Tuning a minibinder against a bacterial HTH cro/C1-type domain-containing protein

The surface this binder covers is a patch of helices and loops, where two phenylalanines and a leucine lie among acidic side chains and exposed backbone. It belongs to the target, a bacterial HTH cro/C1-type domain-containing protein. All structures and binding effects here are computed, not measured.

Target sequence: MSMKNPPHPGLVVLGECIEPFGLSITDAATALGVTRNTLSELVNGKRGISPEMAVRLAKVFGGTEDGWLVQQAHYELAQVRRDQIKVRRLHVA

Starting binder: GVSAKEIQEEIKKLSPKEMEKAIKKLIKLVKENKGSSDTLEESYKEFKKADKKQKLTIFLLALQRFYRFLRDELKLSKNEALAKALEVMKEVR

Predicted complex (target, then binder):
Amino acid sequence: MSMKNPPHPGLVVLGECIEPFGLSITDAATALGVTRNTLSELVNGKRGISPEMAVRLAKVFGGTEDGWLVQQAHYELAQVRRDQIKVRRLHVA
Amino acid sequence: GVSAKEIQEEIKKLSPKEMEKAIKKLIKLVKENKGSSDTLEESYKEFKKADKKQKLTIFLLALQRFYRFLRDELKLSKNEALAKALEVMKEVR
């Protein structure tokens, strides 16, 4: 049984940083110094958290730069189809 | 438990003066719980300079930073953190 995938990191940004207090996407984007479209793509799962975005999120909303990047990395690892990855072991005679 | 709609409805009831008072209470609570209030203190300074529209956005960001402090440093559940934010807002009305 495979483990349930973590949510896209943009959904975490939406649910933990933006929605609880009623920030609009436009106002949140302004605070982050990005376009509304850039933030919209993130919170809709069309864009990941880049290193620059991780710095912006930490500065505006808190958390750590590394914490945001690790969340992105965990998400990406969870998307890997491990059964489709074939490797060759080195034979030592 | 406490919903985002309940939080947003209480925010709508606050005057800019009550928002200012709330930010001061957030700073006090963070200090009492041995957290760094530097970011909230900067929010307070910017709140005082801002026009009415910007005051709301700064207030929402201050609430969000307080929420993250409660979640990340005090390890409160989402419901407990939202309830504390709601309590502060009711106290300043």
């Amino acid at each position: 049984m495979s483990m349930k995938n973590p949510p896209h990191p943009g959904l975490v940004v939406l649910g933990e940083c933006i929605e609880p207090f009623g920030l609009s996407i436009t106002d949140a984007a302004t605070a982050l110094g990005v376009t509304r479209n850039t933030l919209s793509e993130l919170v809709n799962g069309k864009r990941g958290i880049s290193p620059e975005m991780a710095v912006r999120l930490a500065k505006v909303f808190g958390g750590t730069e590394d914490g945001w990047l690790v969340q992105q990395a965990h998400y990406e690892l969870a998307q890997v189809r491990r059964d489709q990855i074939k490797v060759r072991r080195l034979h030592v005679a | 438990g406490v919903s985002a709609k309940e939080i947003q409805e209480e925010i709508k009831k606050l005057s800019p003066k009550e928002m200012e008072k709330a930010i001061k209470k957030l700073i006090k609570l963070v200090k009492e719980n041995k957290g760094s209030s530097d970011t909230l203190e900067e929010s307070y300074k910017e709140f005082k300079k801002a026009d009415k529209k910007q005051k709301l956005t700064i207030f929402l960001l201050a609430l969000q930073r307080f929420y993250r402090f409660l979640r990340d440093e005090l390890k409160l559940s989402k419901n407990e953190a939202l309830a504390k934010a709601l309590e502060v807002m009711k106290e300043v009305r």

The binder is a 93-residue helical minibinder that meets the target mainly through helix 4, flanked by helices 1 and 5. Each round alters the current lead, the best design so far, and is judged against it.

Is T57R with R68L a gain, a loss or neutral for binding? Both sit in helix 4, where T57 grazes target D27 and R68 forms a salt bridge with target E16.

A predicted loss. R57 only brushes target D27 and T30, L68 trades the salt bridge for contact with target F61 and G62, and binder R65 loses its hydrogen bond to the backbone of target A58. Either substitution could be responsible.

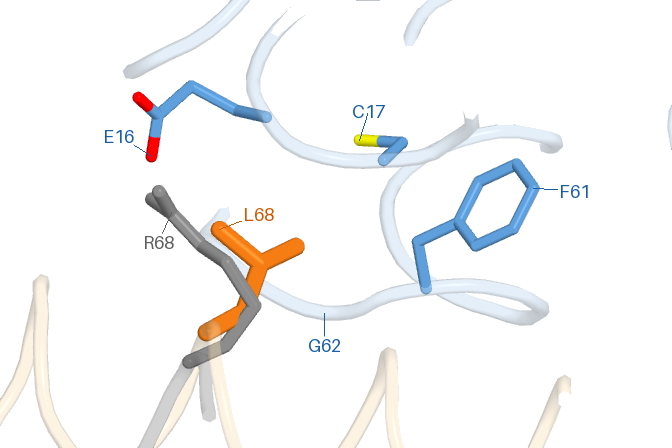
R68L, with the old side chain gray, the new one orange, and target E16, C17, F61 and G62 blue. In every panel, a dashed line is a polar contact in that particular model; a bond that most other predictions lack is treated as absent in the text.

Is there any binding penalty from T57H alone, at that light contact with target D27?

Yes, a penalty is predicted. Histidine also just grazes D27, so the contacts do not explain the drop.

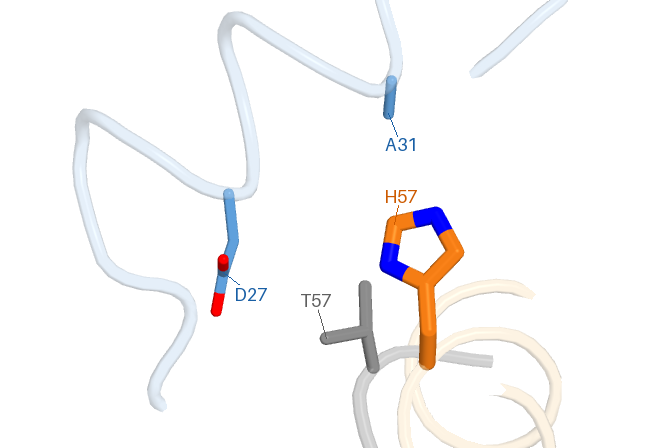
T57H beside target D27 and A31.

How do L60W and L82Y affect complex formation? L60 in helix 4 rests against target L23, and L82 in helix 5 against target F21.

Complex formation is predicted to be strongly disfavored. The binder can no longer be placed reliably. One or both rings may be too bulky for the space a leucine fills.

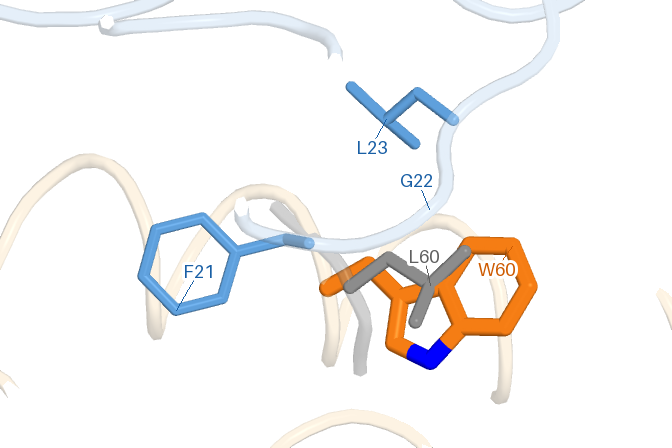
L60W with target F21, G22 and L23.

Can I order R65M with R68V without worrying about losing binding? In helix 4, R65 lies against target F61 and hydrogen-bonds to the backbone of target A58, K59 and V60, while R68 pairs with target E16.

No, binding is expected to drop. M65 only skims target V60 and F61, V68 meets target F61 and G62, and binder Q64 gains a hydrogen bond to the backbone of target C17. Methionine cannot replace arginine's hydrogen bonds, a plausible cost that this pair does not isolate.

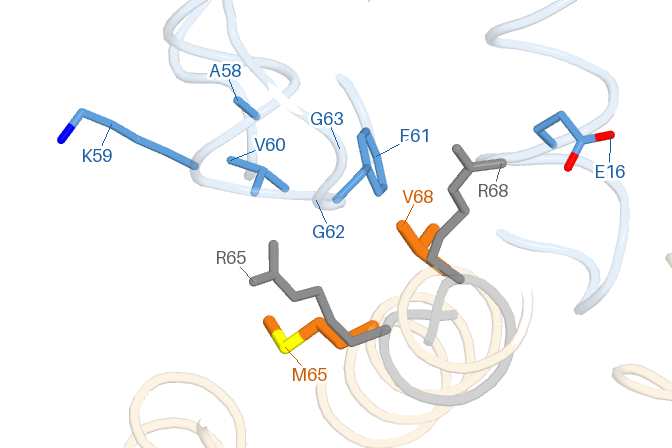
R65M and R68V with target E16 and the stretch from A58 to G63.

Gain, loss or neutral: which describes L63Y with Q64Y in helix 4? L63 touches target F21, while Q64 contacts target C17, F21 and F61 and hydrogen-bonds to the backbone of target E16.

A large predicted loss. No dependable model of the complex emerges, perhaps because the center of the interface lacks room for two tyrosines.

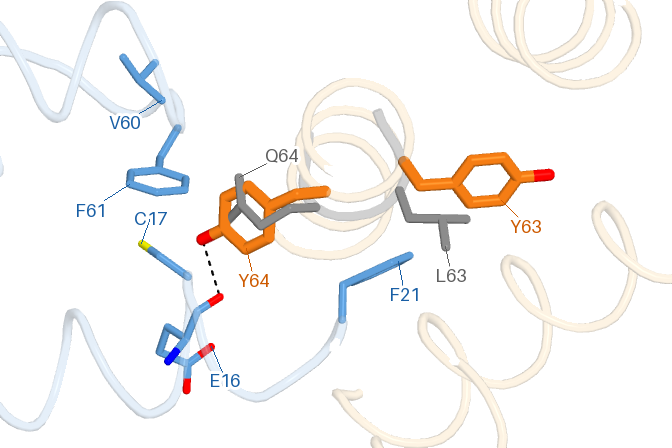
L63Y and Q64Y with target E16, C17, F21, V60 and F61.

Do I7F and Q8Y carry a binding penalty? These helix 1 residues lie against target F21 and G22, respectively.

Yes, a heavy predicted penalty. The binder's placement becomes too uncertain to read contacts from. Crowding by either new ring is a possible cause.

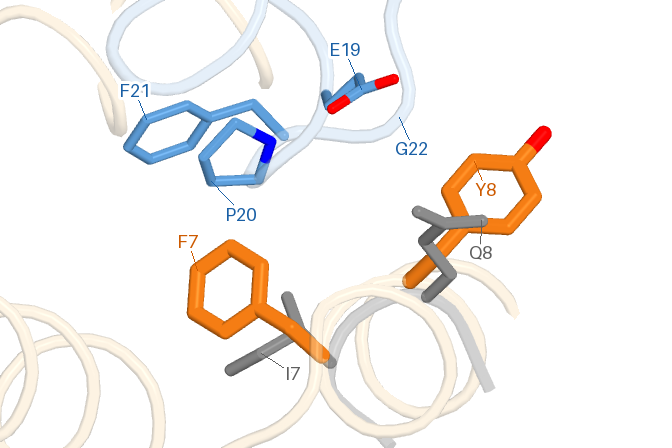
I7F and Q8Y near target E19, P20, F21 and G22.

What does I7W alone do to complex formation, replacing the isoleucine that touches target F21?

Complex formation is predicted to be disfavored. W7 still contacts target F21, but binder A85 no longer does, suggesting that the large ring disturbs the fit around this phenylalanine.

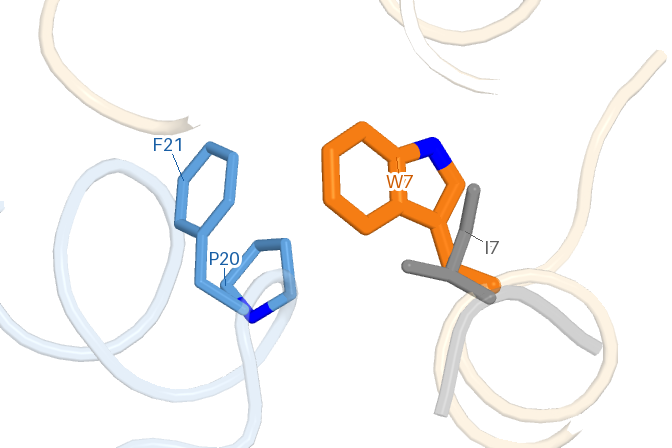
I7W beside target P20 and F21.

Could I order T39R with L60K and expect to keep binding? T39 in helix 3 has no lasting target contact, and L60 leans on target L23.

Yes, binding is predicted to improve, and this becomes the current lead. R39 contacts target K59 and hydrogen-bonds to its backbone. K60 lies along target F21, G22 and L23 and hydrogen-bonds to the G22 backbone. Binder Q64 gains a bond to the backbone of target F61, while binder A85 loses its packing against target F21. Lysine plausibly suits this loop because it offers both a flexible hydrocarbon stem and a hydrogen-bonding tip.

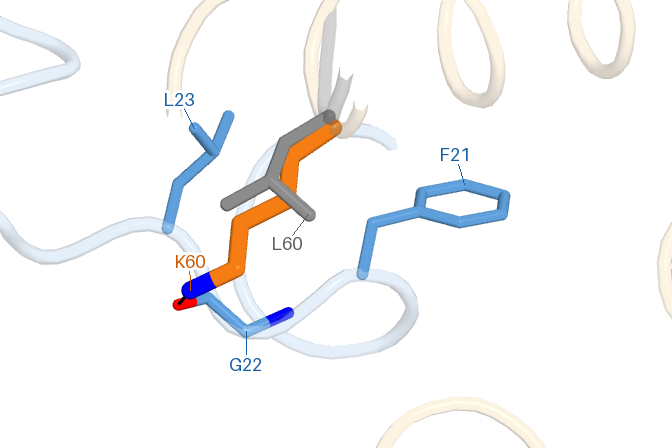
L60K with target F21, G22 and L23.

Is the reversal R39T a gain, a loss or neutral, given the arginine's hold on target K59?

Roughly neutral, by prediction. T39 again makes no lasting contact, so L60K probably accounts for the previous gain. The current lead stays as it is, keeping R39 and K60.

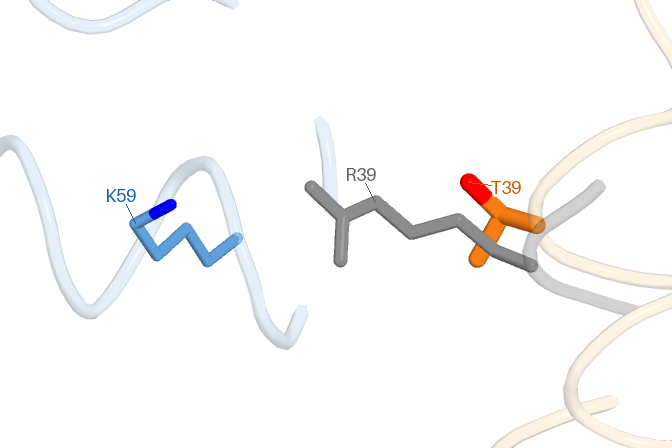
R39T near target K59.

Any binding penalty from L61G? This helix 4 leucine nestles against target L23, A31 and F61.

Yes, computed binding weakens. G61 has no stable target contact. Glycine likely leaves a hydrophobic gap, and it may also loosen the helix.

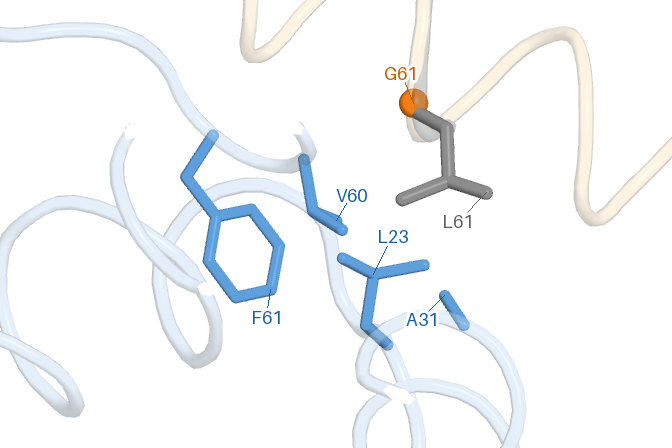
L61G with target L23, A31, V60 and F61.

How does complex formation respond to I7Y with T57N? I7 touches target F21, and in the current lead T57 sits against target D27 and hydrogen-bonds to it.

It is predicted to be strongly disfavored. Y7 contacts target P20 and F21, but N57 scarcely reaches target D27. Binder A4, L61 and L82 lose contact with target P20, L23 and F21, respectively. Such scattered losses suggest that the binder shifts, though neither substitution can be singled out.

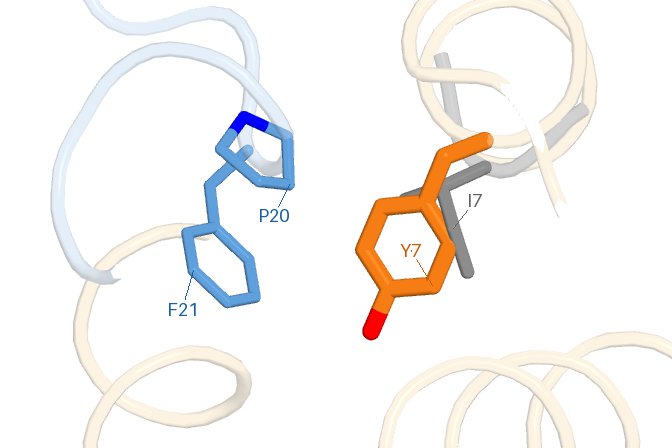
I7Y beside target P20 and F21.

Is K60Y safe to order if I want to preserve binding? K60 runs along target F21, G22 and L23 and bonds to the G22 backbone.

No, predicted binding falls sharply. Y60 keeps only the contact with target L23. Binder R39 loses its bond to target K59, and binder T57 its hold on target D27. A rigid ring apparently cannot follow the loop as lysine does.

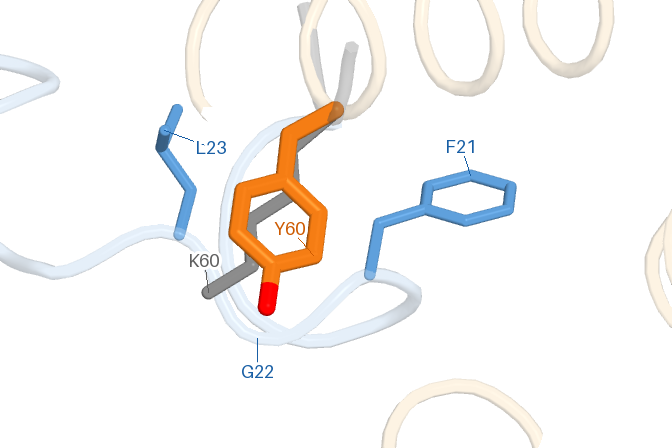
K60Y with target F21, G22 and L23.

Would you call K60F with R65E a gain, a loss or neutral? In the current lead, K60 and R65 hydrogen-bond to the backbone of target G22 and V60, respectively.

A large predicted loss, with no trustworthy arrangement of the complex. Neither new side chain can donate a hydrogen bond to a backbone carbonyl, which may be the reason.

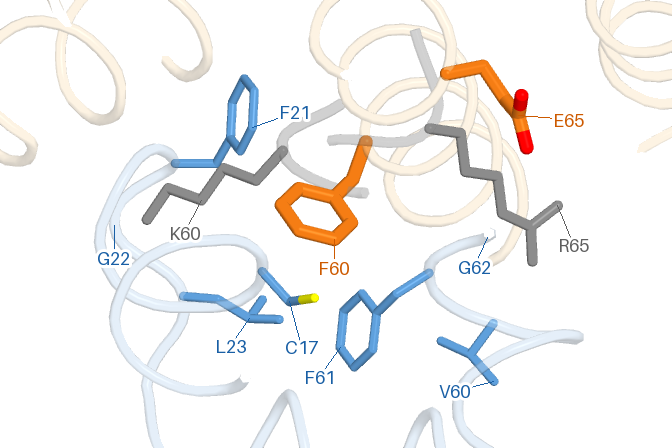
K60F and R65E with target C17, F21 to L23, and V60 to G62.

Does Y67R cost any binding? Y67 in helix 4 lies against target E16 and F21 and hydrogen-bonds to E16.

Yes, a penalty is predicted. R67 keeps both neighbors, forming a salt bridge with target E16 and a bond to its backbone. Binder Q64 also bonds to that backbone, and binder Q8 reaches target F21. However, binder R39 loses its bond to target K59, and binder T57 lets go of target D27. The local gains seem to come at the expense of the wider fit.

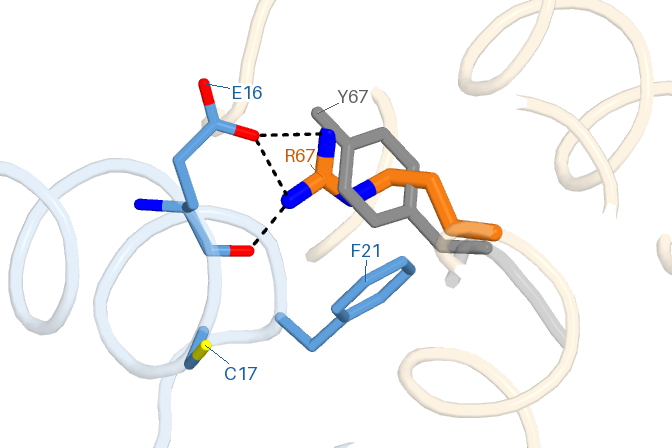
Y67R with target E16, C17 and F21.

What happens to complex formation with Q64V? Q64 now sits among target C17, F21 and F61 and hydrogen-bonds to the F61 backbone.

Complex formation is predicted to be favored, and V64 joins the current lead. Valine touches the same residues without the hydrogen bond, while binder Q8 gains contact with target F21 and binder K60 gives it up. A compact nonpolar side chain probably suits this hydrophobic spot better than an amide that must shed water.

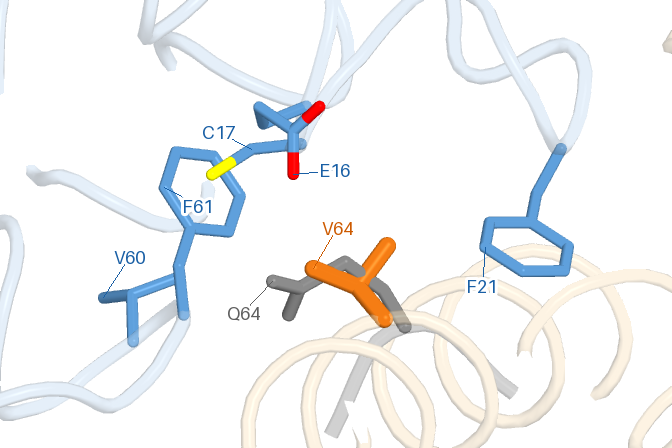
Q64V with target E16, C17, F21, V60 and F61.

Can I order K78R with A85K without risking binding? In helix 5, K78 hydrogen-bonds to the backbone of target G15, and A85 lightly brushes target F21.

No, binding is expected to drop steeply. R78 keeps the bond and adds a salt bridge with target E16. K85 settles against target F21, but binder I7 and I11 lose that contact, and binder T57 no longer rests against target D27. The lysine may displace helix 1, although its effect is not tested alone.

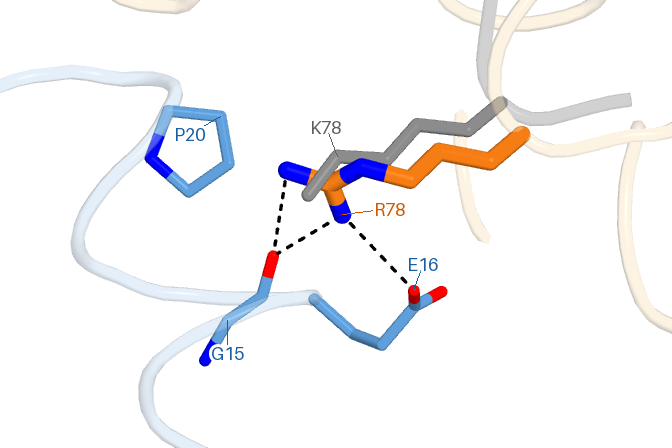
K78R near target G15, E16 and P20.

Does R68M with D72T count as a gain, a loss or neutral? In helix 4, R68 forms its salt bridge with target E16, and D72 grazes target G63.

A predicted gain, and both substitutions enter the current lead. M68 lies against target C17, F61, G62 and W68, while T72 still only grazes target G63. Binder R65 loses a bond to the backbone of target K59. Methionine's flexible nonpolar chain may fill this patch well enough to outweigh the salt bridge, reaching further than leucine or valine does here, but removing the charge of binder D72 could also contribute.

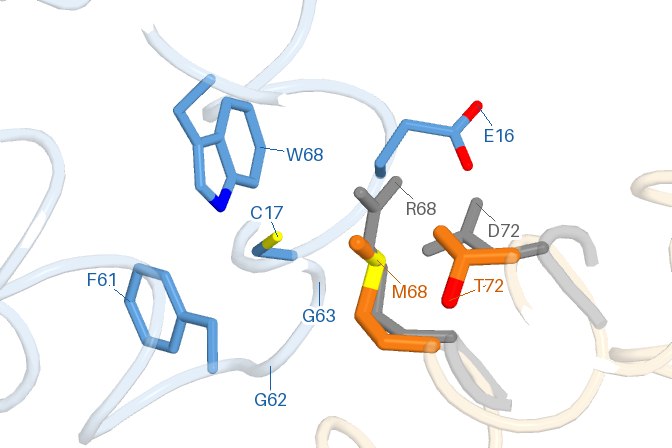
R68M and D72T with target E16, C17, F61, G62, G63 and W68.

That design is the best overall, with far better predicted binding than the start. It carries T39R, L60K, Q64V, R68M and D72T.

Final binder: GVSAKEIQEEIKKLSPKEMEKAIKKLIKLVKENKGSSDRLEESYKEFKKADKKQKLTIFKLALVRFYMFLRTELKLSKNEALAKALEVMKEVR

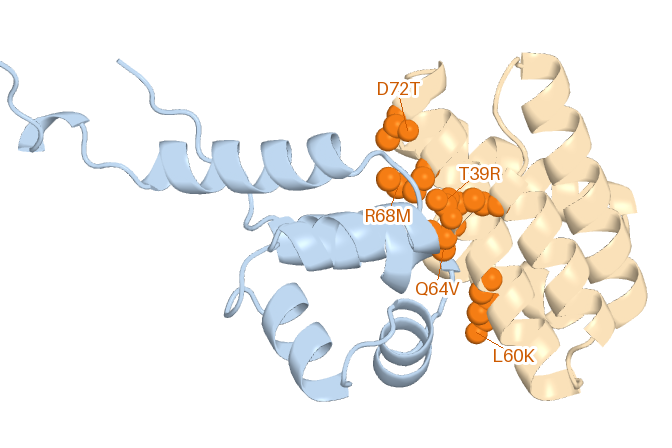
The whole final complex, with the target pale blue, the binder pale orange and side chains that differ from the start as orange spheres.

The predictions favor a binder that fits closely around target F21 and F61. Binder I7, L63, Y67 and L82 surround target F21, while target F61 is covered by a leucine at binder position 61, a compact valine at 64 and, judging from a paired substitution, a methionine at 68.

Around that core, they favor hydrogen-bond donors: binder K60 and R65 for the backbone of target G22 and V60, and binder T57 for target D27. Binder Y67 and R71 engage target E16, whereas binder R39 appears dispensable.

They argue against aromatic replacements at binder positions 7 and 60, removing the side chain at 61, and exchanging Y67 for arginine. Added bulk at 8, 63, 64, 82 and 85 is also suspect, though tried only in pairs. A new salt bridge is no assurance of better predicted binding when contacts elsewhere are lost.